# A nanobody against a cyanobacterial phosphatase

The most distinctive residue of this site was a helical glutamate, engaged by the nanobody through its charge, its backbone and its flank. It belonged to a phosphatase from Cyanobacteriota, modelled from a sequence that may represent just one domain. All structures and binding effects described here, however plausible, were predicted and not measured.

Target sequence: MENIIKIDDRLSVQGQLTPEQVQQLADTEFKSVLNLRSANEDGFLETEQQLVETAGLTYLHTPLTPASLDVDRIEQIVRELDRLDKPTLIHCKSGMRAAFIALLYDADRQKMTVDRVLETGKQLGFDFAANPQFKQAIESYLS

Starting nanobody: EVQLVESGGGLVQAGGSLRLSCVASGIIVSKSLIAWYRQPPGNERDWVATILKEIIDYADSVKGRFTVSRDNAKNTLYLQMNSLEPEDTATYYCWDGFKNIWGQGTLVTVSS

A model of the two together, with the target as the first chain:
């Protein structure tokens, strides 16, 4: 399932990769994978890290959950993302959390407003304005 | 040369069970990432389960019905399939994820 959404030259986002899709990253220009899924989520793949690393990429696991959707956690994840070699593939279950982090990372670097983040997300297929928890987190993070 | 050979497929009625085998040569299954995939007739391959050392991941569609196990002395991976349904009909493959090598598959047909 090829649902990779390119955010910019450095960042792309996707939902959960199958093991074969992870292996295929060896044939891409990606240098790292950032996994935002909690280990407690249904469908979390415990074998993913080893497969990513065997494919020659750096793997980082930084869970983002509804309970941890706050400014401090987002700042931590953005800092860790900044340290990864690019291009980075960010993923979660559906891609929405991944897009959220990617857009806030770009918003820091480009001084984007809340409205611009929301509009950019919608153009990429992620309607954060219709999702109160993500919208509030974006407003809080960029305030 | 790495080879993976699946066997144990066949015809079974819904609600039944089968055990598939994946016999490996050229690799050590206990040190490899091995997965089961299946390809329903006319459809794309679907991931079923993966094993690496003691860690096993299952696709949601088979969790609770299918079990992966390994016999290290025979260098063989097994897929125990219980409570089979017609939608489980597929050619089943094993795959070495580190080497990207596929077996030739074994056909499972589940009749209603």
């Amino acid at each position: 399932m090829e649902n990779i959404i390119k955010i910019d030259d450095r960042l792309s986002v996707q939902g959960q990769l199958t093991p074969e899709q992870v292996q295929q990253l060896a044939d891409t220009e990606f240098k790292s994978v950032l996994n935002l899924r909690s280990a407690n989520e249904d469908g979390f793949l415990e074998t993913e890290q080893q497969l990513v690393e065997t494919a020659g990429l750096t793997y980082l696991h930084t869970p983002l959950t509804p309970a941890s959707l706050d400014v401090d956690r987002i700042e931590q994840i953005v800092r860790e993302l900044d340290r990864l070699d690019k291009p980075t593939l960010i993923h979660c279950k559906s891609g929405m959390r991944a897009a959220f982090i990617a857009l806030l990372y770009d918003a820091d670097r480009q001084k984007m407003t809340v409205d611009r983040v929301l509009e950019t997300g919608k153009q990429l297929g992620f309607d954060f304005a219709a999702n109160p928890q993500f919208k509030q987190a974006i407003e809080s993070y960029l305030s | 040369e790495v080879q993976l050979v699946e066997s144990g497929g066949g015809l079974v009625q819904a609600g039944g069970s089968l055990r598939l085998s994946c016999v490996a040569s050229g690799i050590i299954v206990s040190k490899s990432l091995i997965a089961w995939y299946r390809q329903p007739p006319g459809n794309e391959r679907d991931w079923v389960a993966t094993i690496l050392k003691e860690i096993i991941d299952y696709a949601d569609s088979v969790k609770g019905r299918f079990t992966v196990s390994r016999d290290n002395a025979k260098n063989t991976l097994y897929l125990q399939m219980n409570s089979l349904e017609p939608e489980d009909t597929a050619t089943y493959y094993c795959w070495d994820g580190f080497k990207n090598i596929w077996g030739q598959g074994t056909l499972v047909t589940v009749s209603s």

Numbering runs sequentially along each chain and follows no antibody scheme. The glutamate, target E20, formed a salt bridge with the binder's framework residue R45, lay against Y37 and W102, and shared a backbone hydrogen bond with Y37. Nearby, the binder's CDR2 covered the target's loop residues L45 and E46 and the helical T47 and Q50. CDR3 reached P19, E20 and Q23 on one helix and Q50, L51 and T54 on the other.

Each step mutated the best design so far, the incumbent, and was judged against it. Mutations always refer to the binder.

## G97L and F98T

From what the model says, G97L with F98T, both in CDR3, likely diminished binding. F98 had rested against target Q50, L51 and T54, while G97 only grazed Q23 and L51. The variant could not be placed reliably. Threonine may have been too small to replace the ring, or leucine too bulky for the glycine's place. The starting design remained the incumbent.

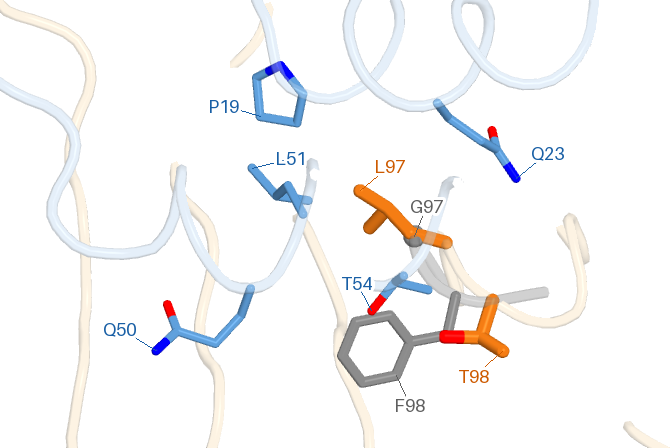
F98T and G97L near target P19, Q23, Q50, L51 and T54, with old side chains gray, new ones orange and target residues blue. In every panel, a dashed line is a polar contact in that particular model; the text counts only contacts that most of the models share.

## D57H and G97V

Assuming the binder acquired D57H in CDR2 and G97V in CDR3, the complex was predicted to be far less stable. D57 had nestled against target L45, E46 and T47, hydrogen bonding to the backbone of E46 and T47 and to the T47 side chain. No dependable pose emerged. Histidine could hardly copy a carboxylate's bonding geometry, although valine may also have crowded position 97. Both were discarded.

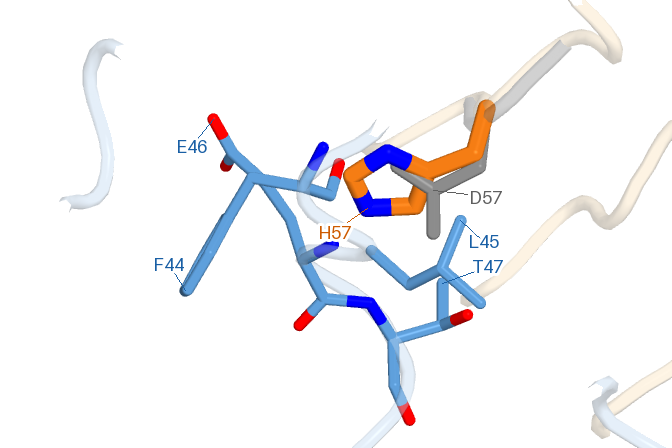
D57H laid onto the earlier design's pose, with target F44, L45, E46 and T47.

## I55L and I56T

It would seem that I55L and I56T, neighbours in CDR2, left predicted affinity higher. I55 had touched target E46 and T47, whereas leucine lay against E46 alone. Position 56, previously without a steady contact, now brushed E46. These contacts did not readily explain the gain. Leucine's different branching may have suited the loop, or threonine may have been more comfortable beside an acidic residue. The pair was carried forward in a new incumbent.

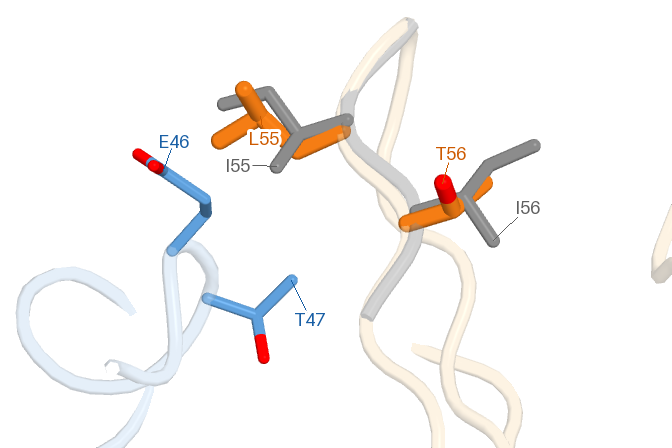
I55L and I56T beside target E46 and T47.

## K31S and L52Y

It seemed that the variant with K31S in CDR1 and L52Y in CDR2 bound more strongly in the model than the incumbent. L52 had contacted only target Q50. Tyrosine spread across T47 and Q50 and added a hydrogen bond to Q50, as befits a broad ring with a polar tip. Neither lysine nor serine at 31 touched the target steadily, so tyrosine was the likelier contributor, though it was not tested alone. This variant became the incumbent.

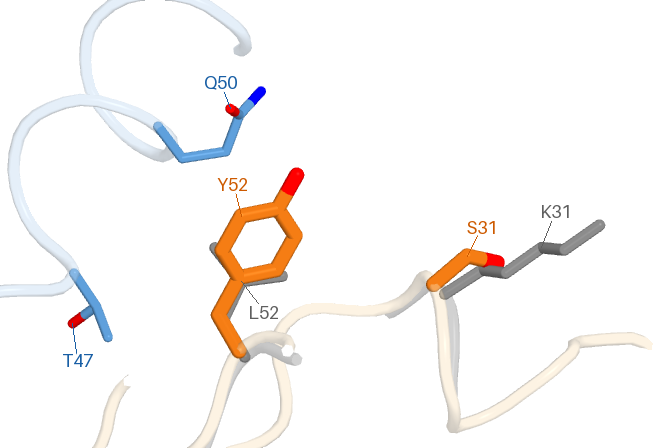
L52Y and K31S, shown with target T47 and Q50.

## Y52T and T56A

From what the model says, Y52T with T56A, both in CDR2, likely diminished binding greatly. No trustworthy arrangement of the complex was found. Threonine was probably too short to reproduce the tyrosine's cover of target T47 and Q50 or its hydrogen bond, while alanine replaced a residue that had merely skimmed E46. The incumbent stood.

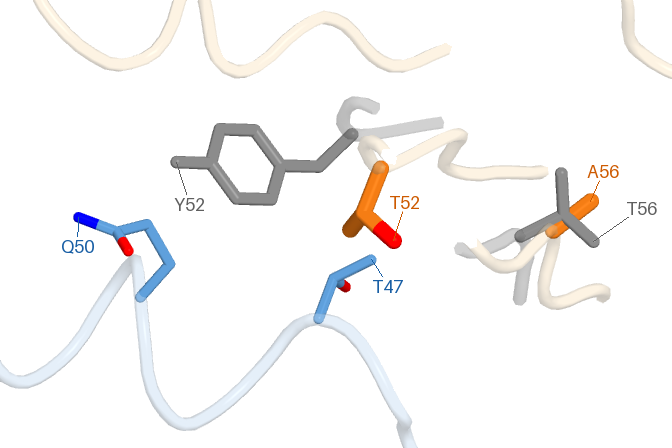
Y52T and T56A laid onto the earlier design's pose, with target T47 and Q50.

## D57Q and G97R

Assuming the binder acquired D57Q in CDR2 and G97R in CDR3, the modelled complex was far less stable. The nanobody adopted a different pose. Position 57 left its hydrogen bonds at target E46 and T47 for faint contact with K122, Q123 and G125. Position 97 moved from the edge of Q23 and L51 to hydrogen bond with the backbone of I7. Losing the carboxylate, inserting a long cation, or both may have dislodged the binder. Neither was kept.

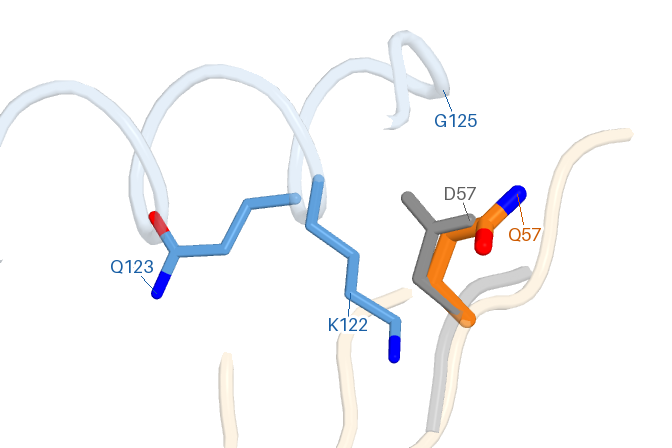
D57Q with the old binder laid onto the new pose, near target K122, Q123 and G125.

## L55H and N100Y

It would seem that L55H in CDR2 and N100Y in CDR3 left predicted affinity much lower. L55 had leaned on target E46, and N100 on Q23. Both gave way to rigid rings that may have fitted poorly, but the variant's placement was too uncertain to tell. The incumbent was retained.

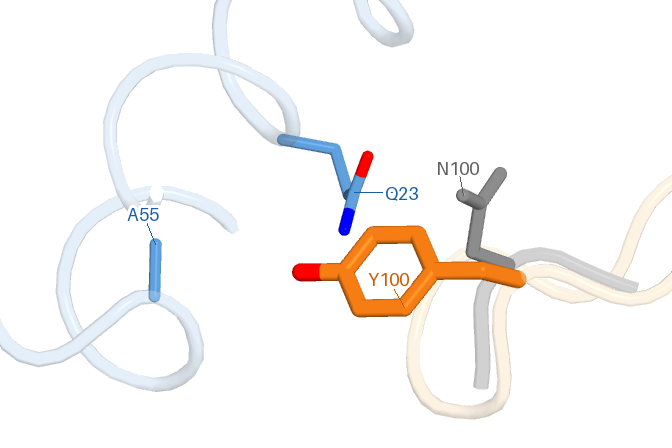
N100Y laid onto the earlier design's pose, with target Q23 and A55.

## L33Y and Y52H

It seemed that the variant with L33Y in CDR1 and Y52H in CDR2 bound far less strongly than the incumbent, as computed. L33 had made a nonpolar contact with target L51, and Y52 had spanned T47 and Q50. The model settled on no clear pose. Tyrosine may have overfilled the space beside L51, and histidine's shorter reach may have missed the bond to Q50. Both were dropped.

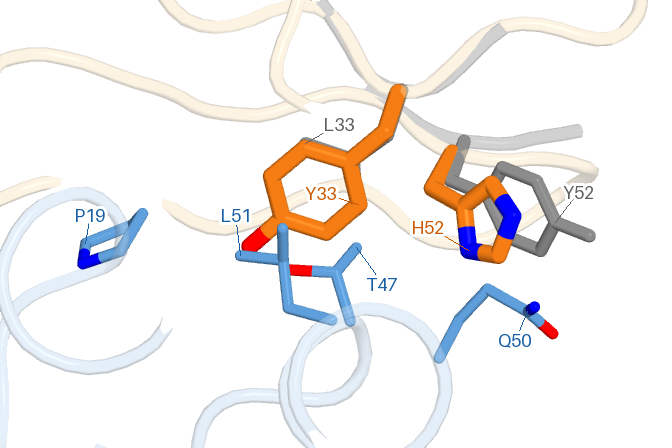
L33Y and Y52H laid onto the earlier design's pose, with target P19, T47, Q50 and L51.

## I34M and L55I

From what the model says, I34M in CDR1 with L55I in CDR2 likely diminished binding. Position 34 had no steady target contact in either form. Restoring isoleucine at 55 kept the contact with target E46 and recovered the one with T47, so touching more of the target was no guarantee of improvement. The result fitted a preference for leucine, though methionine could have acted indirectly. The incumbent was unchanged.

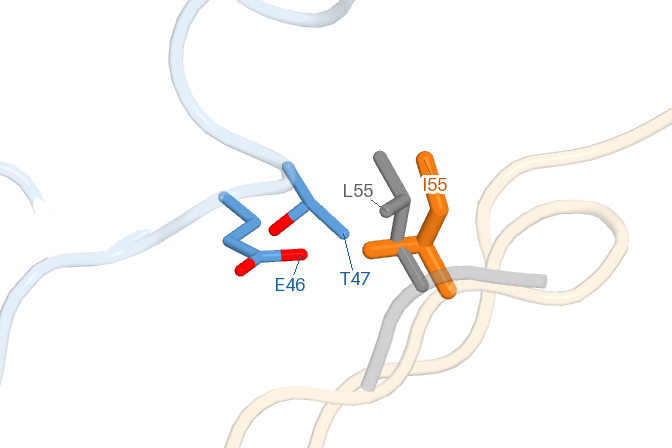
L55I beside target E46 and T47.

## Y52M and F98I

Assuming the binder acquired Y52M in CDR2 and F98I in CDR3, the complex was expected to be much less stable. The two rings had together covered the target helix at T47, Q50, L51 and T54. Their replacements were hydrophobic, but lacked flat faces and the hydroxyl, and yielded no credible pose. Hydrophobicity alone was apparently insufficient, and the pair was set aside.

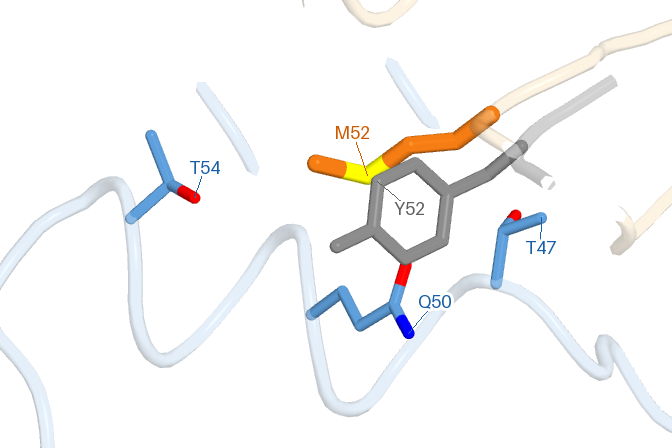
Y52M with target T47, Q50 and T54.

## T50D and F98A

It would seem that T50D in CDR2 and F98A in CDR3 left modelled affinity far lower. Binder T50 had sat against target T47, and F98 against Q50, L51 and T54. The variant's position was unresolved. Aspartate may have brought an unpaired charge close to an already acidic surface, while alanine removed the whole ring. Neither was adopted.

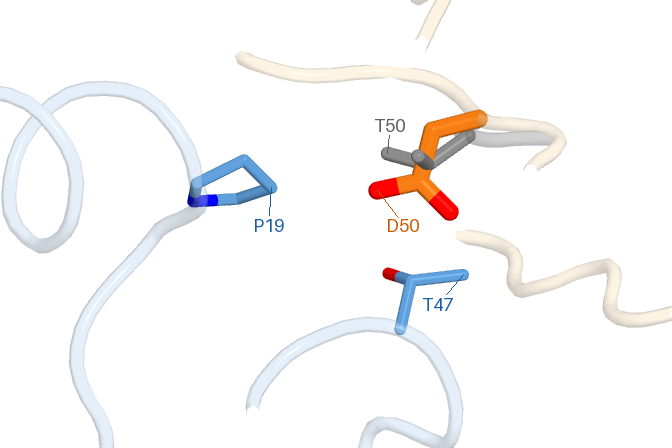
T50D laid onto the earlier design's pose, with target P19 and T47.

## Y52S and F98H

It seemed that the variant with Y52S in CDR2 and F98H in CDR3 bound far less strongly than the incumbent in the prediction. It could not be docked with any certainty. Serine offered a hydroxyl without tyrosine's reach toward target Q50, and histidine offered a ring perhaps too polar for L51. The incumbent stayed.

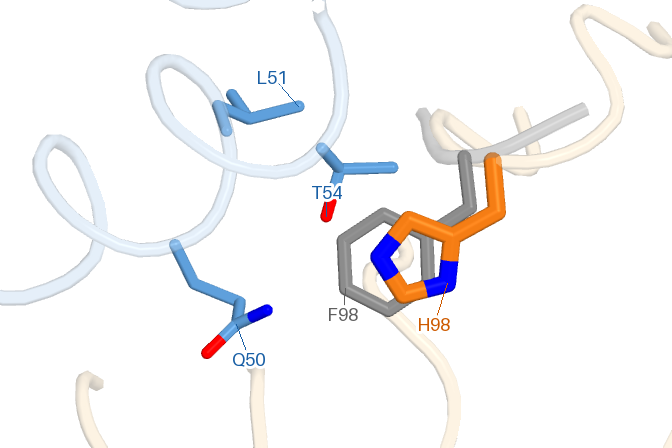
F98H laid onto the earlier design's pose, with target Q50, L51 and T54.

## Y52T and F98Y

From what the model says, Y52T in CDR2 with F98Y in CDR3 likely weakened binding severely. No reliable pose remained. F98Y only added a hydroxyl to the ring facing target Q50, L51 and T54, but Y52T removed the ring over T47 and Q50. Since Y52T had also fared badly alongside T56A, it was a plausible cause, leaving F98Y's own effect unknown. Both were rejected.

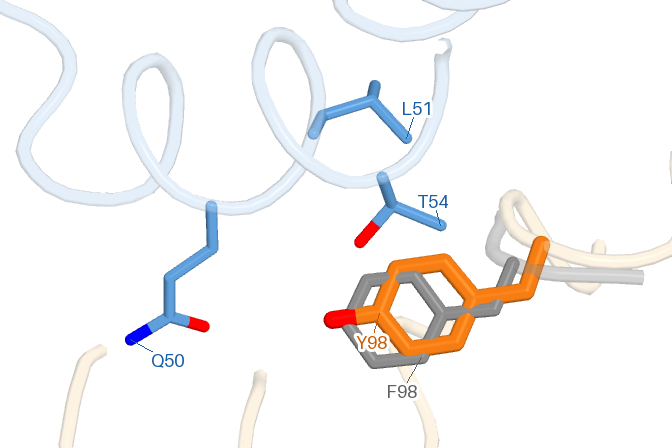
F98Y with target Q50, L51 and T54.

## L33V and L55I

Assuming the binder acquired L33V in CDR1 and L55I in CDR2, the computed complex was far less stable. Valine kept the contact with target L51 and added Q50, and isoleucine again touched T47 as well as E46. However, the unmutated F98 lost its contact with L51. The shorter residue at 33 may have disturbed the nonpolar cluster there, compounding any cost of L55I. The incumbent held.

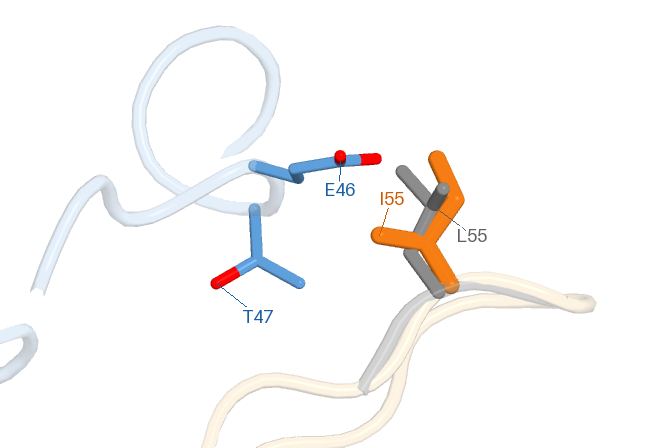
L55I next to target E46 and T47.

## Y52N and F98N

It would seem that Y52N in CDR2 and F98N in CDR3 left predicted affinity much lower. Small polar amides replaced the rings that had covered target T47, Q50, L51 and T54, and no convincing pose was obtained. Their capacity for hydrogen bonding probably could not repay the lost surface. Neither was carried forward.

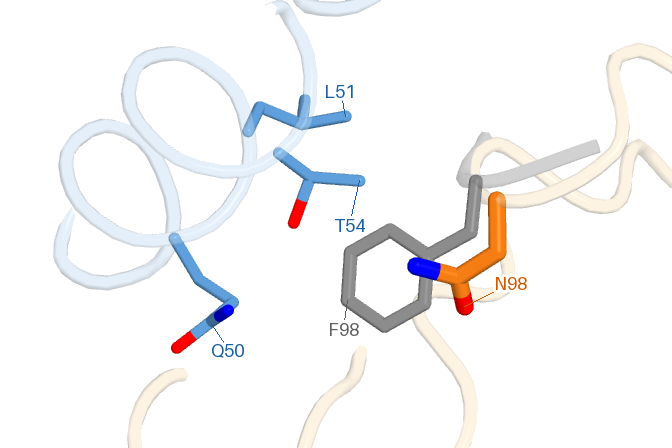
F98N laid onto the earlier design's pose, with target Q50, L51 and T54.

## The resulting design

The best design carried K31S, L52Y, I55L and I56T. It was predicted to bind far better than the starting nanobody, with moderate confidence in the modelled interface.

Final sequence: EVQLVESGGGLVQAGGSLRLSCVASGIIVSSSLIAWYRQPPGNERDWVATIYKELTDYADSVKGRFTVSRDNAKNTLYLQMNSLEPEDTATYYCWDGFKNIWGQGTLVTVSS

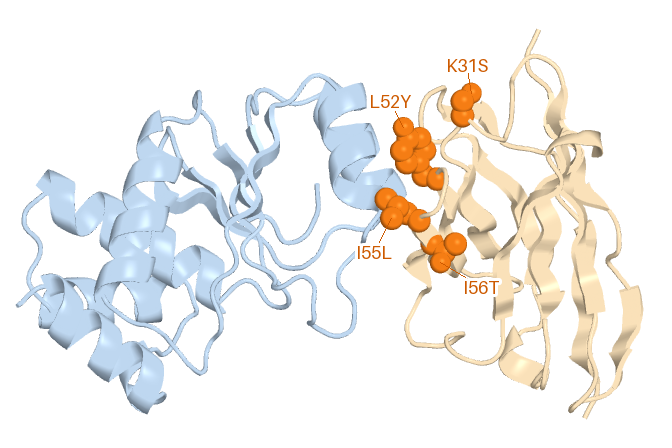
The whole final complex, with the target pale blue, the binder pale orange and side chains that differ from the start as orange spheres.

## What the target wanted

The predictions favored aromatic cover of the target helix running through T47, Q50, L51 and T54: tyrosine at binder position 52 to hydrogen bond with Q50, phenylalanine at 98, and leucine at 33 against L51. At the preceding loop they favored aspartate at 57 to bond with E46 and T47, supported by L55 and T56. Binder Y37, R45, W95 and W102 surrounded target E20, and W47 lay against P19 and L45, but these positions were never varied.

The predictions disfavored variants that shrank or removed the rings at 52 and 98, replaced D57, enlarged G97, resized L33, put a charge at 50, or introduced rings at 55 and 100. Because mutations always came in pairs, each of these preferences remained an inference.